# Substitutions in a nanobody designed against serine 3-dehydrogenase

The starting design is a nanobody (VHH) that sits on a largely helical patch of its target, serine 3-dehydrogenase, and touches it with all three CDR loops.

Target sequence: MSTVISSTPLTGRIAVVTGASSGIGEATAFRLATLGATVVAAARRADKLDALAARITAGGGTALALPLDVTDRLAVNAAAEHIAEQFGPVDLVFNNAGVQLVSPIEDVKFDDWQQQIDLNITGVMNVIGAFVPQLIDSAARGKPADLITTSSIAATRVLEKFSVYSGTKAYVSQLTRLLRVELGRKMVRVSTVEPGMVDTELPDHVTDPDASRLMADLINDIDVLTAADVAETVAYIAAVPRHVNLTEITILPTQQAI

Starting design: QVQLQESGGGLVQAGGSLRLSCTTSGFTFKFSIDSWFRQAPGEEREFVGAITSSGRDTDYADSVKGRFTISRDNAKNTFYLQMNSLKTEDTAVYYCAKRAPFIRRPDGRPIYYWGQGTQVTVSS

Predicted structure:
Amino acid sequence: MSTVISSTPLTGRIAVVTGASSGIGEATAFRLATLGATVVAAARRADKLDALAARITAGGGTALALPLDVTDRLAVNAAAEHIAEQFGPVDLVFNNAGVQLVSPIEDVKFDDWQQQIDLNITGVMNVIGAFVPQLIDSAARGKPADLITTSSIAATRVLEKFSVYSGTKAYVSQLTRLLRVELGRKMVRVSTVEPGMVDTELPDHVTDPDASRLMADLINDIDVLTAADVAETVAYIAAVPRHVNLTEITILPTQQAI
Amino acid sequence: QVQLQESGGGLVQAGGSLRLSCTTSGFTFKFSIDSWFRQAPGEEREFVGAITSSGRDTDYADSVKGRFTISRDNAKNTFYLQMNSLKTEDTAVYYCAKRAPFIRRPDGRPIYYWGQGTQVTVSS
Repeated sequence: MSTVISSTPLTGRIAVVTGASSGIGEATAFRLATLGATVVAAARRADKLDALAARITAGGGTALALPLDVTDRLAVNAAAEHIAEQFGPVDLVFNNAGVQLVSPIEDVKFDDWQQQIDLNITGVMNVIGAFVPQLIDSAARGKPADLITTSSIAATRVLEKFSVYSGTKAYVSQLTRLLRVELGRKMVRVSTVEPGMVDTELPDHVTDPDASRLMADLINDIDVLTAADVAETVAYIAAVPRHVNLTEITILPTQQAI
Repeated sequence: QVQLQESGGGLVQAGGSLRLSCTTSGFTFKFSIDSWFRQAPGEEREFVGAITSSGRDTDYADSVKGRFTISRDNAKNTFYLQMNSLKTEDTAVYYCAKRAPFIRRPDGRPIYYWGQGTQVTVSS
């Protein structure tokens, strides 16, 4: 028997990617599918998901575009049932949906604060609640099983005007550490990916003009990460041997000191 | 064409009970979230509760938890709102709604299908 290092090491994996319509989520959904996974690409914007699914299918991959608001708990639970019926138990969750809306605290942008809490905390919890039982089931069947969550260097670094965003990412990072204790005993791998500066659409949603200008200037001054760079790391976490858990992975541009 | 029709509204004394029904036709998606909303005069339409088409998951507004129960009968294409321990503040027009959780408008907003409403009046 020849030993073939497959160009598709994720064949047989059933992956859900949230926040899949742009940025890190889009790149990761595409990359996981290229490596052989069946990918359910979930996000609110149906048109962007359809385009992504078409790209994956054109390349010979398998994708389901699933318009979904992760803050809608009943819809997320229904999605988990739908996916399990169509493909079997999910074994890879990339819990990536999030939003970054930075401003000085004295601007009192309650709607921005609430949106970050709703998406970066509540949405993350809804996805966990809906899919963890399937991850446990997949692990019990002897498959690799992964819960991979996008955090940020903002979870541990002090960034002026990033207060609410940083708090939501600190929530995710600490939660993930504790879930690893519970789920690791059941052979479910639990990981965070903690990117530095990534050239994505997140800065485009920043409403504070000074913060927006600073971020644009930094992007122009150094070789920032691409969404594809982060996607490669996520793929690697999923592809390592089942007993290996890459638990917390910080990814920075080489030029980014802090 | 998706059509929803409420029935079972009426006048009831405080502390009493009513059961509303919503019969649907023309809905072709396998999965739905079946909901009740209500609107008092001069108020915004407010969420009352919802159930998934499988029946496995429900959600309720805090103001009605423990008093109202949503259920469904898939054979009759009907879902229900059982309202117990009614209060005068429950007086409203009640609307049933159905949405496909995985289909969205081009602008990303969910697609709702609405009934015409039925009046519930709770007298003291």

Numbering runs sequentially along each chain and follows no antibody scheme. In CDR1, K30 pairs with target E85, F31 rests on target H82, and I33 lies against target L74 and A75. In CDR2, S54 and R56 engage target E81, while T52, D57, T58 and D59 gather around target R73, L74 and N77. In CDR3, R99 pairs with target D72, P101 meets target A75, F102 covers target L66, A78, A79 and H82, and R104 lies by target R44 and P67.

All structures and binding effects here are computed rather than measured, and reflect how a structure prediction model judges the interface. Each design is made from, and compared with, the best so far, called the template.

## 1. K30Y

K30Y: keep or toss, binding-wise?

Prediction: Toss; binding worsens greatly.

In the template, K30 of CDR1 forms a salt bridge with target E85. Tyrosine replaces that flexible positive side chain with a neutral ring, and the nanobody can no longer be placed reliably on the target. Loss of the charge pair is a likely cause, although the ring's bulk may also matter.

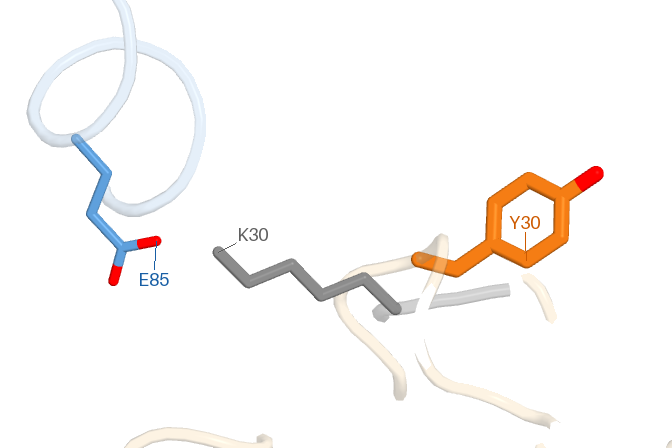
K30Y beside target E85, with the old side chain in gray, the new one in orange and the target residue in blue. These views use one predicted model apiece and draw its polar contacts as dashes; some don't hold up in repeat predictions, and the text doesn't count them.

## 2. T58V

Is binding to the target enhanced by the T58V variant?

Prediction: No, essentially unaltered.

This CDR2 residue hydrogen-bonds to target R73 through the backbone, and valine preserves that bond, which may be why the threonine hydroxyl is dispensable. Binder F31 also picks up a contact with target E81, to no evident benefit. The template keeps T58.

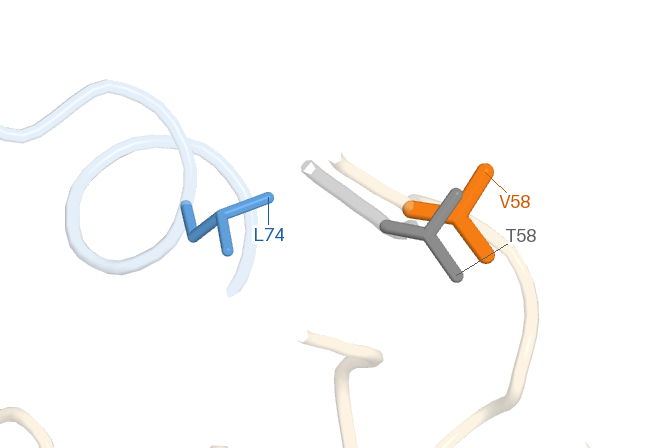
T58V, shown with target L74.

## 3. A50W and D57F

Does the variant with A50W and D57F bind the target more tightly than the template does?

Prediction: No, far less tightly.

Both positions are in CDR2. A50 only grazes target L74, whereas D57 forms a salt bridge with target R73, leans on L74 and hydrogen-bonds to N77. With two large aromatic residues in their place, no dependable binding position emerges. This design alone cannot assign the loss to either substitution, and neither is kept.

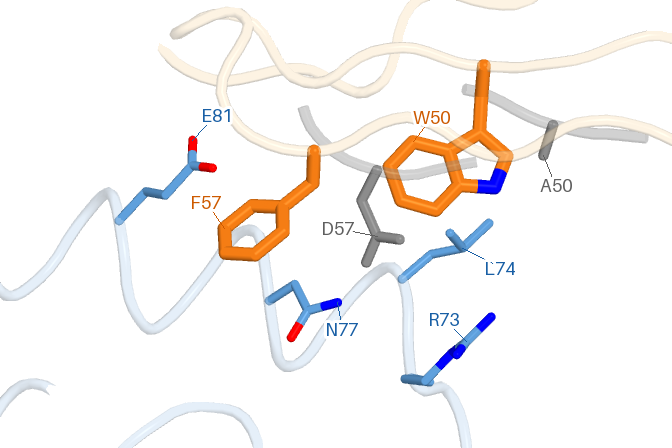
A50W and D57F with target R73, L74, N77 and E81.

## 4. A50W

How does A50W alone stack up against the template on binding?

Prediction: Far behind it.

The light touch of binder A50 on target L74 again gives way to a complex too uncertain to interpret. Tryptophan is therefore enough to do the damage, probably because it has too little room, and the effect of D57F remains unknown. A faint contact need not mean there is a cavity to fill.

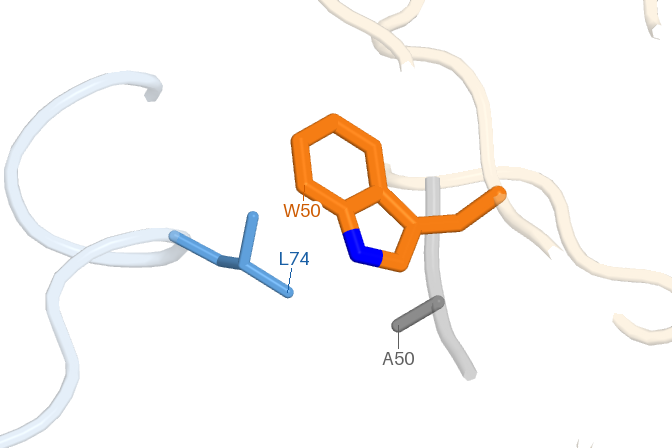
A50W next to target L74.

## 5. D57E

D57E: keep or toss, binding-wise?

Prediction: Either. Binding is about the same.

Glutamate carries the same charge on a longer side chain. It retains the salt bridge to target R73 and the hydrogen bond to N77, while its packing shifts from target L74 to N77. Similar chemistry seems to yield a similar interface, and the template is unchanged.

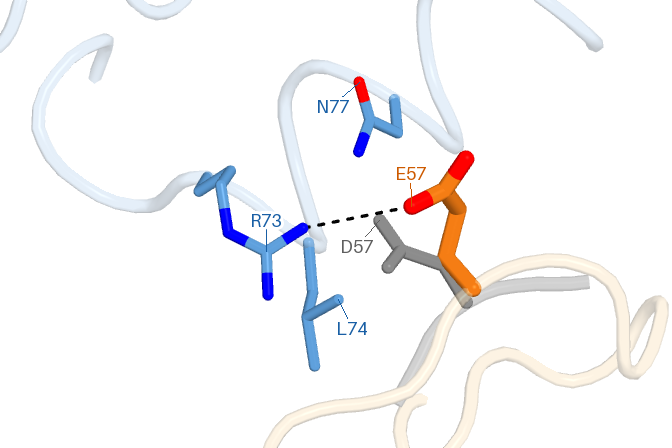
D57E with target R73, L74 and N77.

## 6. F31T and R56M

Is binding enhanced by combining F31T with R56M?

Prediction: No, essentially unaltered.

In CDR1, the ring of F31 lies against target H82, whereas threonine just brushes target A78. In CDR2, methionine reduces the salt bridge between R56 and target E81 to a glancing contact. The contacts do not explain why these losses cost so little, but neither interaction appears essential here. The pair is not carried forward.

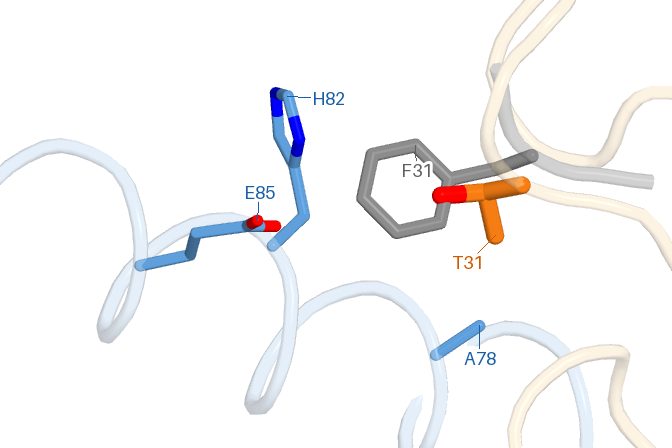
F31T with target A78, H82 and E85.

## 7. S54R and R99E

Does the variant with S54R and R99E bind more tightly than the template does?

Prediction: No, much less tightly.

In the template, S54 of CDR2 hydrogen-bonds to target E81, and R99 of CDR3 forms a salt bridge with target D72. The variant has no trustworthy placement. Reversing the charge at 99 could repel D72, and arginine at 54 could crowd a space suited to serine. Neither is tested alone, so the cause stays open and both are dropped.

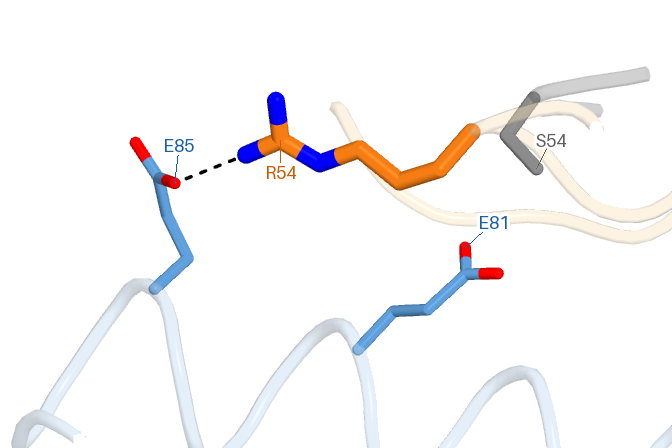
S54R with target E81 and E85.

## 8. R104K

How does the R104K variant stack up against the template on binding?

Prediction: Behind it.

R104 of CDR3 rests against target P67, close to the like charge of target R44. Lysine leaves both behind and only skims target D69 and D72. The lost packing plausibly outweighs any relief from repulsion, and the template retains arginine.

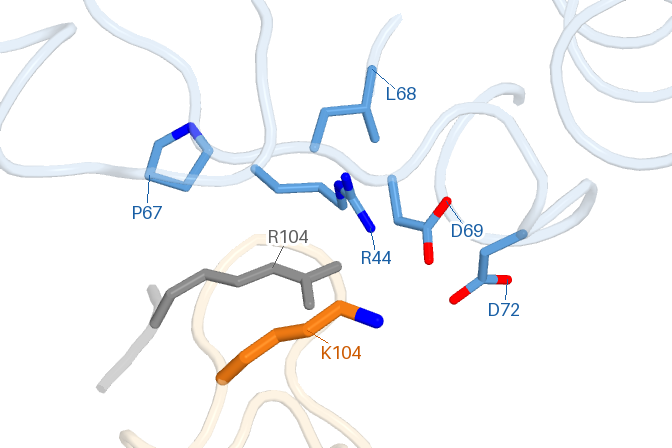
R104K among target R44, P67, L68, D69 and D72.

## 9. I33L

I33L: keep or toss, binding-wise?

Prediction: Toss; binding worsens.

Leucine at this CDR1 position contacts target L74 and A75, just as isoleucine does. The difference appears in CDR2, where D57 loses its salt bridge to target R73 and ends up near the negative charge of target E81. Moving a side chain's branch point may shift the fit enough to disturb a neighbouring loop.

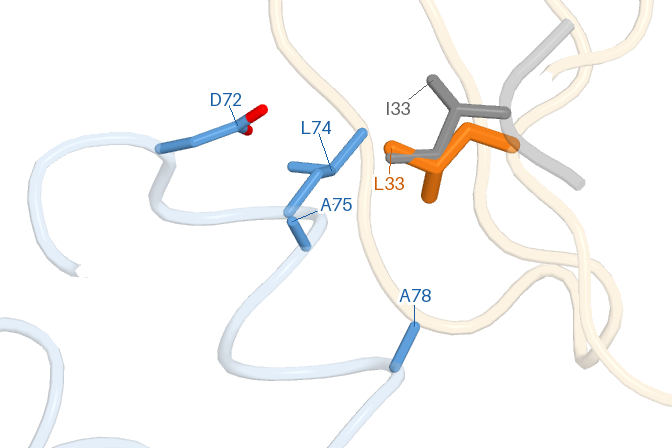
I33L with target D72, L74, A75 and A78.

## 10. D57V

Is binding to the target enhanced by the D57V variant?

Prediction: No, it is essentially unaltered.

Valine gives up the salt bridge to target R73 and the hydrogen bond to N77, and simply sits against target L74 and N77. The packing may compensate, or the acid may contribute little overall. Either way, binder position 57 does not seem to need a charge. The starting design remains the template.

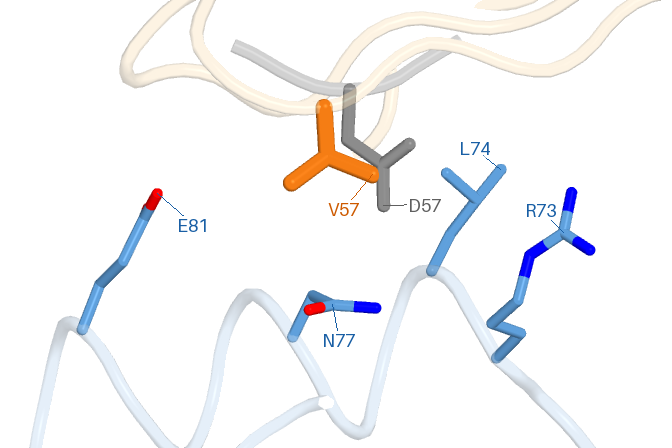
D57V with target R73, L74, N77 and E81.

## 11. D57S

Does the D57S variant bind the target more tightly than the template does?

Prediction: Yes, more tightly.

Serine loses the contacts with target R73 and L74, but keeps the hydrogen bond to target N77 and nestles against that residue. Aspartate and glutamate make this bond while carrying a charge, and valine is neutral but cannot make it. One reading is that the site prefers a small hydrogen-bonding group without the cost of placing an acid near target E81. D57S enters the template.

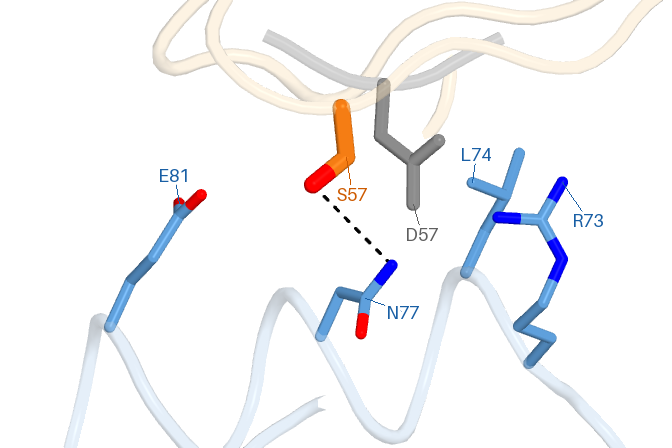
D57S with target R73, L74, N77 and E81.

## 12. F31Y and P101A

How does the variant with F31Y and P101A stack up against the template on binding?

Prediction: Ahead of it.

In CDR1, tyrosine preserves the ring contact with target H82 and adds hydrogen bonds to target H82 and E85. In CDR3, alanine trades proline's packing against target A75 for faint contacts with target P67, A75 and A78. Binder D107 also gains a backbone hydrogen bond to target R44.

The new hydroxyl is an appealing explanation, but removing proline could also let CDR3 settle differently. The credit cannot be divided, and both substitutions join the template.

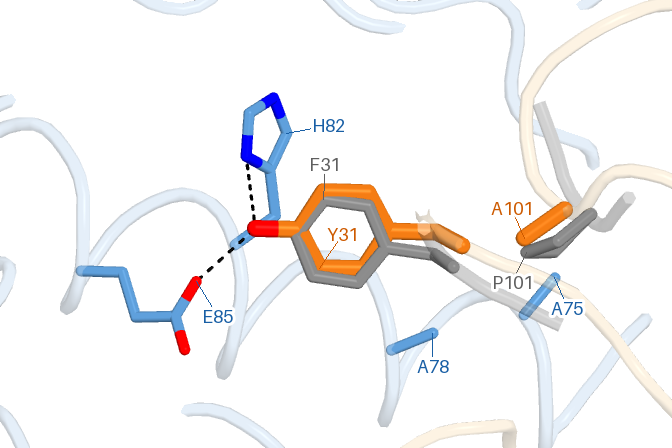
F31Y and P101A with target A75, A78, H82 and E85.

## 13. S32T

S32T: keep or toss, binding-wise?

Prediction: Either. Binding is essentially unaffected.

Although its CDR1 neighbours touch the target, position 32 makes no consistent contact as serine or threonine. The added methyl group apparently has nothing to engage, and the template keeps serine.

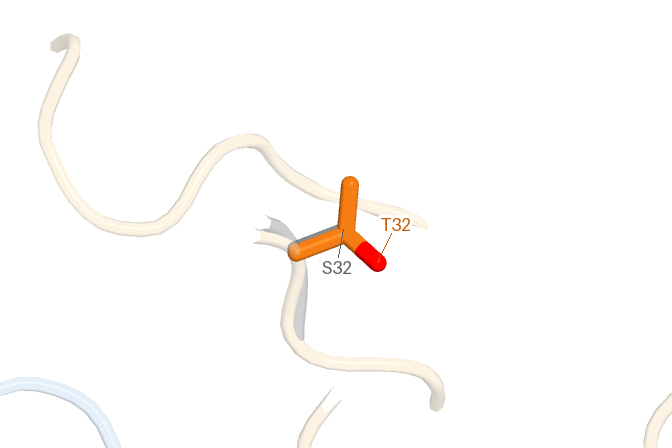
S32T, with no target residue near enough to be drawn.

## 14. R104L

Is binding to the target enhanced by the R104L variant?

Prediction: Yes, enhanced.

In the current template, R104 of CDR3 forms a salt bridge with target D72. Leucine exchanges it for packing against target R44, P67 and L68. Together with the lysine result on the earlier template, this suggests that the site rewards close packing more than positive charge. A neutral side chain can also lie along target R44 without repulsion. R104L is carried forward.

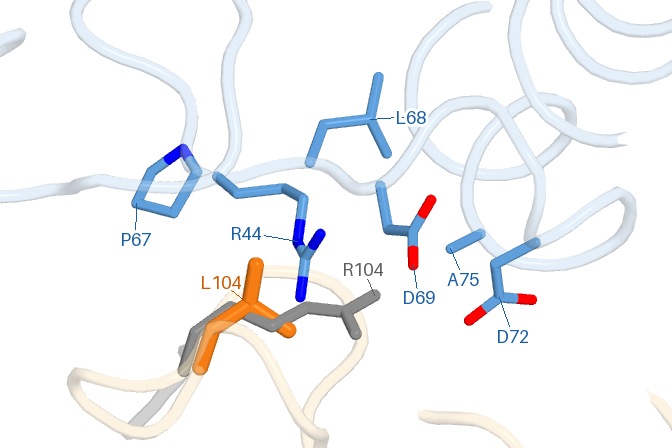
R104L among target R44, P67, L68, D69, D72 and A75.

## 15. F29Y

Does the F29Y variant bind the target more tightly than the template does?

Prediction: No, about as tightly.

Neither ring holds a lasting contact with the target from this CDR1 position. The chemical change is the same as at binder position 31, but here the hydroxyl finds no steady target partner. The template keeps F29.

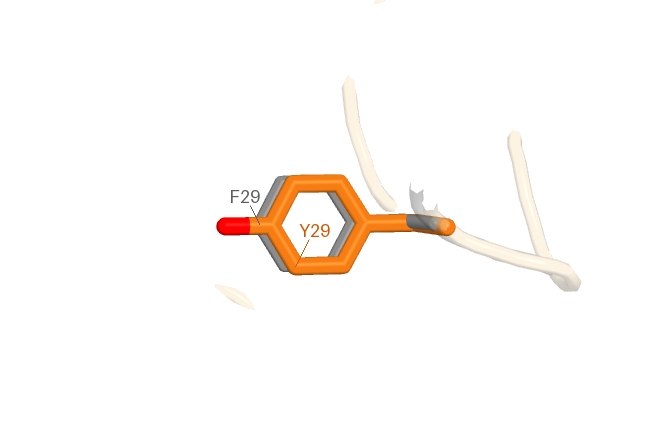
F29Y, with no target residue close enough to appear.

## What does this target want from a binder?

The best design overall is design 14, which carries F31Y, D57S, P101A and R104L. It is predicted to bind far better than the starting design, and its interface is modelled with confidence.

Final design: QVQLQESGGGLVQAGGSLRLSCTTSGFTFKYSIDSWFRQAPGEEREFVGAITSSGRSTDYADSVKGRFTISRDNAKNTFYLQMNSLKTEDTAVYYCAKRAAFILRPDGRPIYYWGQGTQVTVSS

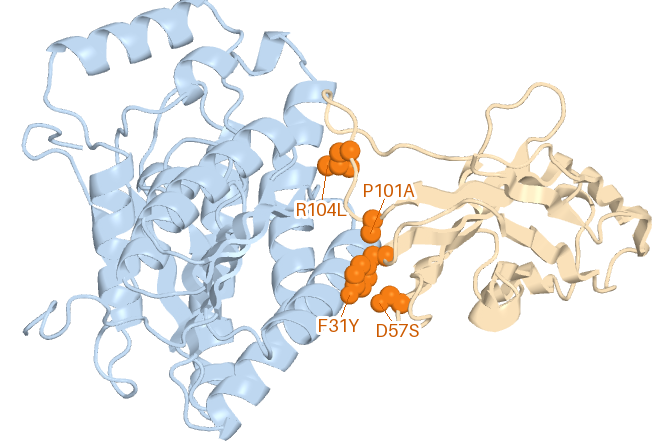
The whole final complex, with the target in pale blue, the binder in pale orange and the side chains that differ from the start as orange spheres.

The predictions favor keeping three salt bridges: binder K30 to target E85, binder D59 to target R73, and binder R99 to target D72. Alongside these, binder I33 and T52 cover target L74, and the ring of binder F102 spans target L66, L68, A78, A79 and H82. Binder S54 hydrogen-bonds to target E81, while binder T58 and D107 make backbone hydrogen bonds. Support for T52, D59, F102 and D107 comes from modelled contacts alone.

The predictions also favor a small, neutral hydrogen-bonding residue at binder position 57, facing target N77, and a nonpolar one at 104, against target R44, P67 and L68. Tyrosine at 31, reaching target H82 and E85, is favored together with alanine at 101.

For predicted binding, the changes to avoid in the binder are tyrosine in place of K30, leucine at 33, tryptophan's bulk at 50, lysine at 104, and S54R combined with R99E. Conservative substitutions at 29, 32 and 58 are expected to gain little.